# Tuning a minibinder against a Knr4/Smi1-like protein

The target is a Knr4/Smi1-like domain-containing protein from Chloroflexales.

Target sequence: MKYKHLLTEIDRDIRTIGRTLQPGCTRDQLDQLIQKVQNELGAKLPEGYIEFLSYTDGLLYNGLMIYASNESFLQGRQDLSVWGIIEANILHRSDPFYNDFLVFGQGNMDYYTLHLPDDSYRIIDRVPGNVIDILPSFDDLIVQAIEDHL

Starting binder: SREERLSAMVREYARQVEEAPGDELLKRFLRFFGIEEVFEEFIEEYPDSEYREDAEEVIEYLRQ

In silico complex, binder last:
Amino acid sequence: MKYKHLLTEIDRDIRTIGRTLQPGCTRDQLDQLIQKVQNELGAKLPEGYIEFLSYTDGLLYNGLMIYASNESFLQGRQDLSVWGIIEANILHRSDPFYNDFLVFGQGNMDYYTLHLPDDSYRIIDRVPGNVIDILPSFDDLIVQAIEDHL
Amino acid sequence: SREERLSAMVREYARQVEEAPGDELLKRFLRFFGIEEVFEEFIEEYPDSEYREDAEEVIEYLRQ
Repeated sequence: MKYKHLLTEIDRDIRTIGRTLQPGCTRDQLDQLIQKVQNELGAKLPEGYIEFLSYTDGLLYNGLMIYASNESFLQGRQDLSVWGIIEANILHRSDPFYNDFLVFGQGNMDYYTLHLPDDSYRIIDRVPGNVIDILPSFDDLIVQAIEDHL
Repeated sequence: SREERLSAMVREYARQVEEAPGDELLKRFLRFFGIEEVFEEFIEEYPDSEYREDAEEVIEYLRQ
């Protein structure tokens, strides 16, 4: 897992303002999410994202959001929340362009995604949807997403 | 450039709001994906942008 040290640094930083990383998902939460993503989005949830959620159930940091298993309030900040991946993707797919994607998160100008037809991990801009980068794995995608927001 | 990419977002969403001001799905989309906050930062960073009024229009639309 290429991003574990980055998450450790984020946790150290946000503890200085009374926050912590979200608790990781239980096995039961992950099993239910896998089934719901298949049923509602027609997608196989990647093992890399499942591992991420087992460590921390979503992330909100410096303008980066990585979606969680369900919408939830931040640990230490009850006025802020991280969004659920299913709800976010249903809303993304109001534009049919996103029917081919599973979106894991967002920055101010970018979406962090899996392109389902070819199993490629892509950073795409929000407008007009151009490919900014293609990454070989979920871990590489998350490393890039976090590094863009340090 | 950051300014060019943000300006493209401002132009496109302002166009969509102007074309369909009563589209509740559009309003829900823009609110959900944090566009008000992004455009507030745009105005702060680029106060003299030619797209400032467009960003303000979208922000006002989302606050209604």

All structures and binding effects here are predicted by computer, not measured at the bench.

## 1. What do R2V, L6K, F32N and E41R do to the starting binder?

Result: The mutant is a poorer predicted binder, so the starting design remains the template. There, R2 and L6 lie against target M109, F32 covers target W83, A88 and L91, and E41 hydrogen-bonds to target N108. The mutant has no reliable pose, but putting polar lysine and asparagine on greasy surfaces plausibly costs packing.

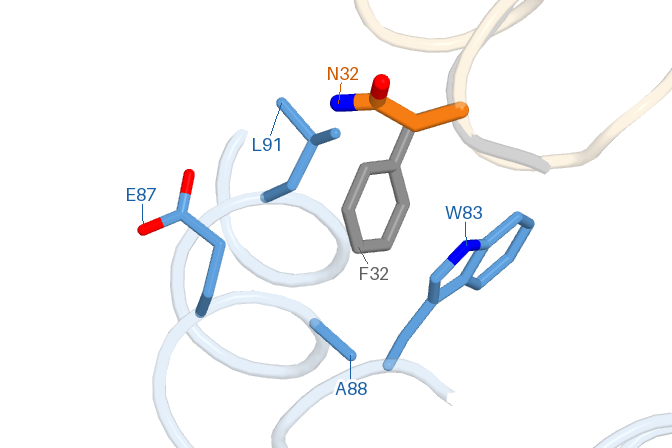
F32N near target W83, A88 and L91, overlaid on the template's pose, with the old side chain gray, the new one orange and target residues blue. Only one of the repeated predictions is pictured each time, with dashes for its possible hydrogen bonds; only those that persist from model to model count as bonds in the text.

## 2. How about R28L, F29K and F33Y?

Result: Predicted binding is improved, and this mutant becomes the template. F29 only grazed the target, whereas K29 lies along target L91 and hydrogen-bonds to S94. Y33 gives up the old ring's packing on target W83, A88 and L91, but adds a hydrogen bond to H92 and keeps the backbone bond to R126. L28, like R28, just brushes target L91. The new polar contacts may explain the gain, though no change is tested alone.

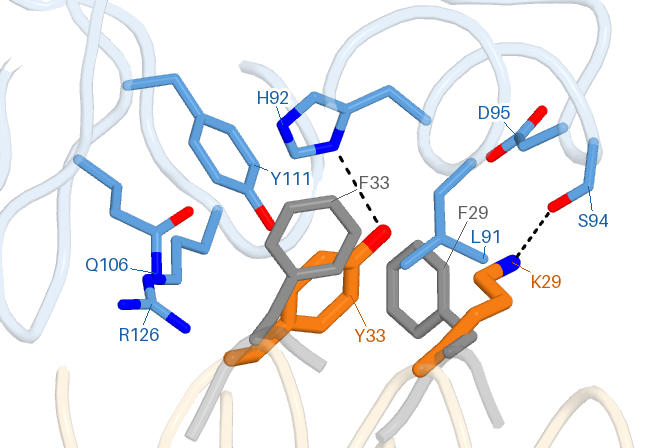
F33Y and F29K with target L91, H92, S94 and R126.

## 3. What follows from R11E, L25R, K29V and D54L?

Result: This is a predicted loss. Binder R11 and D54 have no lasting target contact, and L25 only skims target L91 and S94. The model cannot place the mutant with confidence, but K29V is a suspect: valine's short side chain cannot hydrogen-bond to target S94.

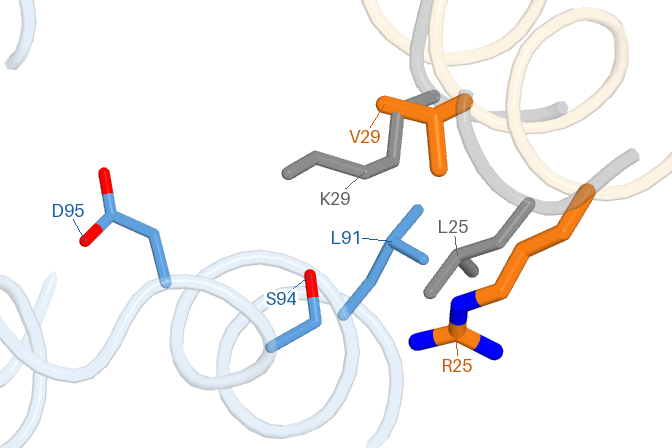
K29V and L25R beside target L91, S94 and D95.

## 4. Where do A8V, F32A and I35Q lead?

Result: They are expected to reduce affinity. Binder A8 and I35 sit at the fringe, near target V127 and R126 respectively. F32A removes a whole ring from the hydrophobic patch of target W83, A88 and L91. That seems the likeliest cost, although the mutant's pose is too uncertain to confirm it.

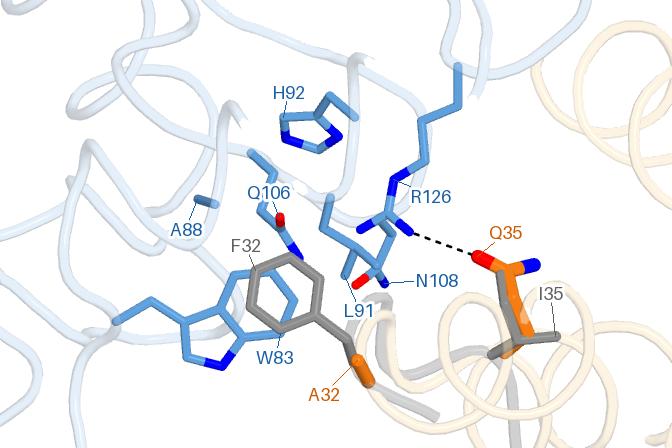
F32A and I35Q with target W83, A88, L91 and R126.

## 5. What happens with R5H, L6Y, M9L and K29N?

Result: Predicted binding is sharply reduced, and no dependable pose emerges. In the template's first helix, R5, L6 and M9 all press on target M109. R5 also hydrogen-bonds to that residue's backbone and forms salt bridges with target D110 and D125. Histidine, shorter and mostly neutral, probably cannot do the same, while N29 lacks lysine's reach.

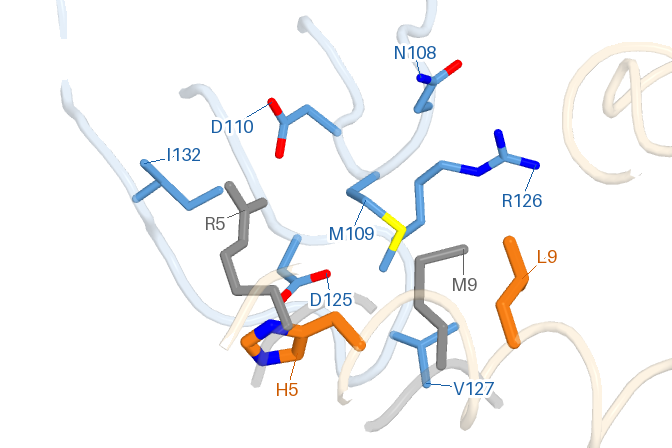
R5H and M9L around target M109, D110, D125 and V127.

## 6. And R5K, Y13R and K29I?

Result: The mutant is a much poorer predicted binder, with an unresolved position on the target. K5 keeps the positive charge but lacks arginine's broad, hydrogen-bonding tip. The other changes remove a ring from target V127 and the amine that bonds to target S94, so lysine at position 5 cannot take the blame alone.

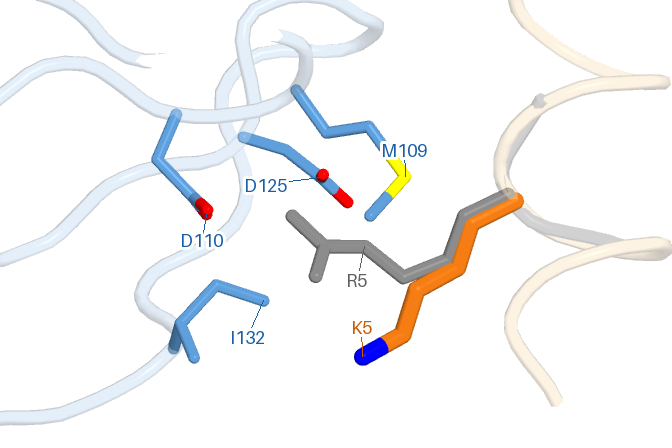
R5K near target M109, D110 and D125, overlaid on the template's pose.

## 7. How do A8Y, M9H, K29T and F32H fare?

Result: They bring a large predicted loss. Binder M9 normally spans target M109 and V127, and F32 covers the patch around target W83. Histidine is more polar than either and may suit these surfaces poorly. Y8 also adds bulk, and T29 is far shorter than lysine. Without a credible pose, these remain inferences.

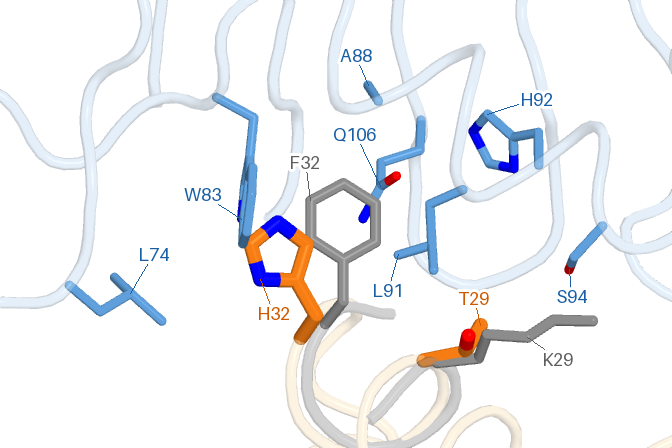
F32H and K29T with target W83, A88, L91 and S94, overlaid on the template's pose.

## 8. What is the effect of R2E, K29E and I35L?

Result: Predicted binding is reduced. E29 makes no steady contact, so the packing on target L91 and the bond to S94 are gone, perhaps because nearby target D95 repels it. E2 and L35 stay peripheral. Elsewhere, binder R5 picks up target I132 while Y13 slips off target V127.

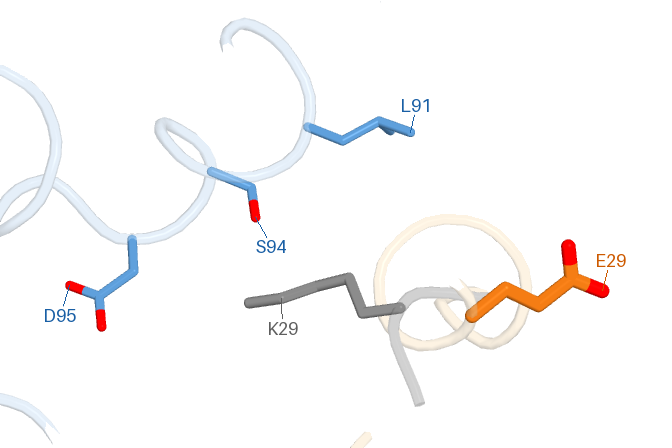
K29E next to target L91, S94 and D95.

## 9. What comes of L6E, A8G and L25Y?

Result: Affinity is expected to fall steeply, and the model finds no convincing pose. L6E puts a charge where leucine rested on target M109. Binder A8 and L25 contribute little contact, but glycine tends to destabilize helices, so A8G may loosen the first helix itself.

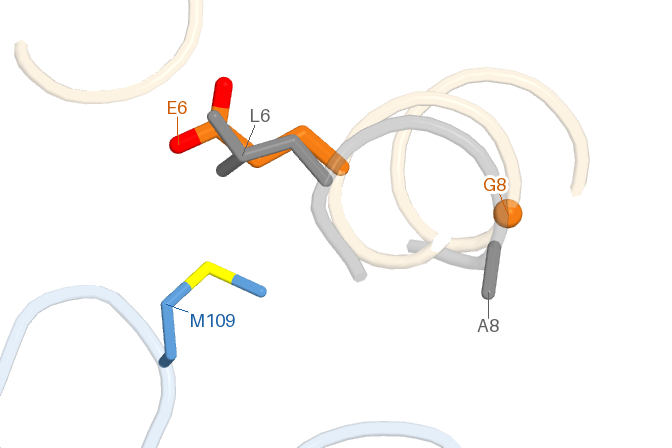
L6E and A8G with target M109.

## 10. What about R5H, L28V, K29L and Y33K?

Result: Predicted binding drops heavily. R5H again removes the arginine that pairs with target D110 and D125. L29 has no polar group for target S94, and K33 has no ring to lay on target H92. Binder L28 was only marginally involved. The mutant's placement is uncertain, and several changes could share the cost.

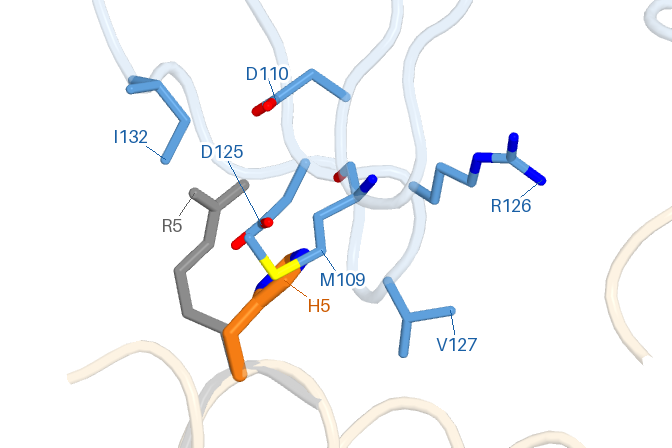
R5H near target M109, D110 and D125, overlaid on the template's pose.

## 11. How does the binder respond to R5F, M9G and E41D?

Result: It becomes a far poorer predicted binder, with no trustworthy pose. F5 might still pack on target M109 but cannot form salt bridges. G9 removes the side chain bridging target M109 and V127 and may weaken the helix. E41 only grazes target N108 in this template, so shortening it probably matters less.

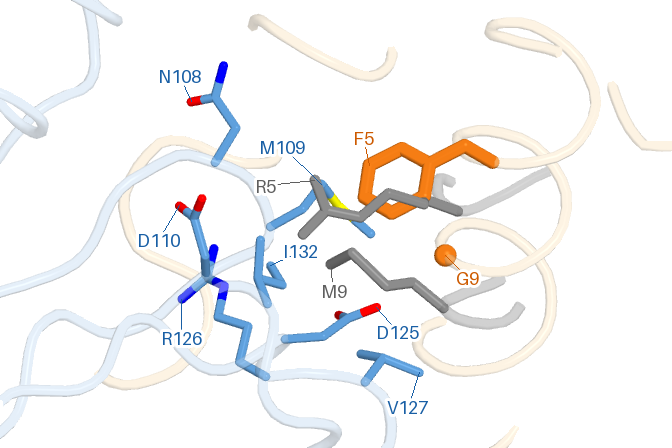
R5F and M9G among target M109, D110, D125 and V127.

## 12. What do R2M, R5N, E12D and F32R bring?

Result: The predicted loss is large, and the binding geometry is left undetermined. N5 offers no charge to the target's aspartates, D12 has less reach toward target V127, and R32 brings a charge to the hydrophobic patch around target W83. Any of these could hurt more than changing R2, which hardly meets the target.

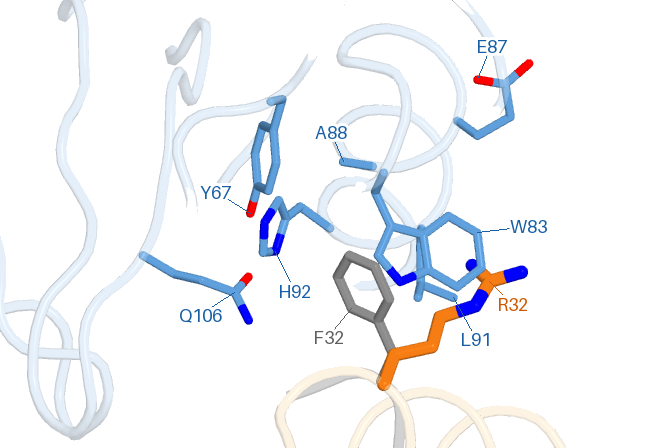
F32R near target W83, A88 and L91, overlaid on the template's pose.

## 13. How do Y13H, K29L, F32Y and I35L compare?

Result: These changes are expected to reduce affinity greatly. H13 offers target V127 a smaller, more polar ring, L29 cannot bond to target S94, and Y32 may push a hydroxyl into a greasy site. L35 swaps one hydrophobic fringe residue for another. With no firm pose, the size of the loss is hard to explain.

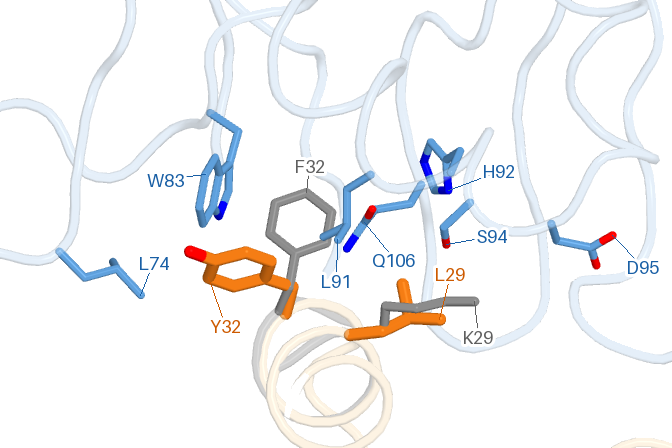
F32Y and K29L with target W83, L91 and S94, overlaid on the template's pose.

## 14. What happens with A8V, L30M, R31Q and I35T?

Result: This is a large predicted gain, and the mutant becomes the template. The binder shifts on the target, engaging positions 30 and 31, which had no steady contacts. M30 packs on target W83 and A88, with a backbone hydrogen bond to Q106. Q31 packs on target L91, with a backbone bond to R126. V8 and T35 turn glancing contacts into packing on target V127 and R126, respectively.

Unchanged residues take new roles too. Binder Y13 hydrogen-bonds to target R126, and Y33 settles against target L60 and G63. Meanwhile, K29 leaves target L91 and S94, and F32 leaves W83. The gain probably reflects this whole rearrangement. A8V also appears in the poorer mutant 4, so it is no guarantee on its own.

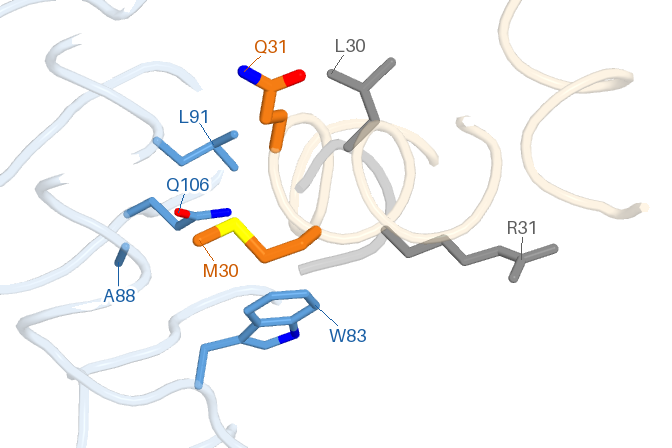
L30M and R31Q with target W83, A88, L91 and Q106, the earlier binder overlaid on the mutant's pose.

## 15. What do E3L, L26P and V38P do?

Result: Predicted binding is essentially unchanged, and the template stays. Position 3 is out of contact either way, P26 loses only a faint touch on target W83, and P38 packs on target N108 as valine did. Proline often disrupts helices, but these sites appear to tolerate it.

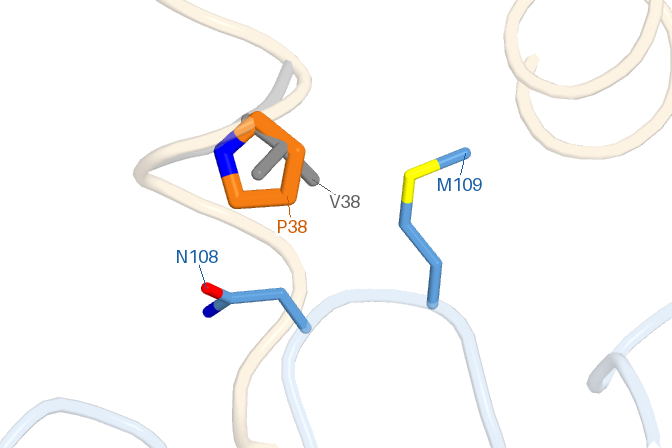
V38P beside target N108 and M109.

## 16. And R5I, L26K, Q31R and Y33F?

Result: The mutant is a far poorer predicted binder and cannot be placed reliably. I5 cannot keep the salt bridge to target D110. R31 puts a positive charge near target R126, and F33 removes the hydroxyl from a ring nestled against target L60, G63 and M65. Binder position 26 is peripheral. Every mutant that replaces R5 shows a large predicted loss, though always alongside other changes.

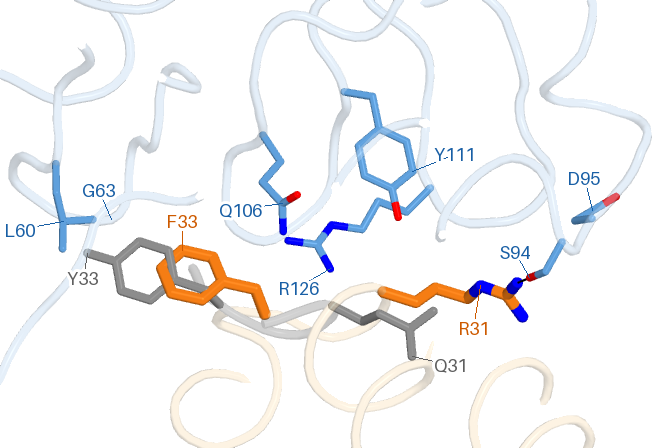
Y33F and Q31R with target L60, G63, Q106 and R126.

## What does this target want?

The best design is mutant 14, which carries A8V, R28L, F29K, L30M, R31Q, F33Y and I35T. It is a far better predicted binder than the start, with a confidently modelled interface.

Final binder: SREERLSVMVREYARQVEEAPGDELLKLKMQFYGTEEVFEEFIEEYPDSEYREDAEEVIEYLRQ

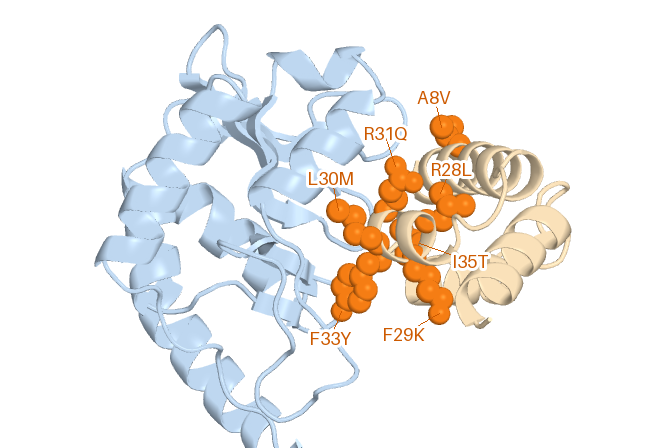
The final complex, with the target pale blue, the binder pale orange and side chains that differ from the start as orange spheres.

In the binder's first helix, the predictions favor arginine at position 5, pairing with target D110 and bonding to the M109 backbone. They favor hydrophobic L6, V8 and M9 over target M109 and V127, with E12 and Y13 also covering V127 and Y13 bonding to R126.

Farther along the binder, they favor a hydrophobic side chain on target W83 and A88, supplied first by F32 and finally by M30. Long side chains, K27 and Q31, lie on target L91, while the Y33 ring sits against target L60, G63 and M65. Backbone hydrogen bonds tie this stretch to target Q106, N108 and R126, and binder T35 and V38 add packing.

The predictions argue against replacing R5, putting polar residues at binder positions 6 or 9, adding glycine to the first helix, or leaving the W83 patch uncovered. Positions 3, 26 and 38 look more forgiving. Because every mutant combines changes, these preferences are inferences, and some depend on the pose: K29 seems valuable until the binder shifts and its contacts disappear.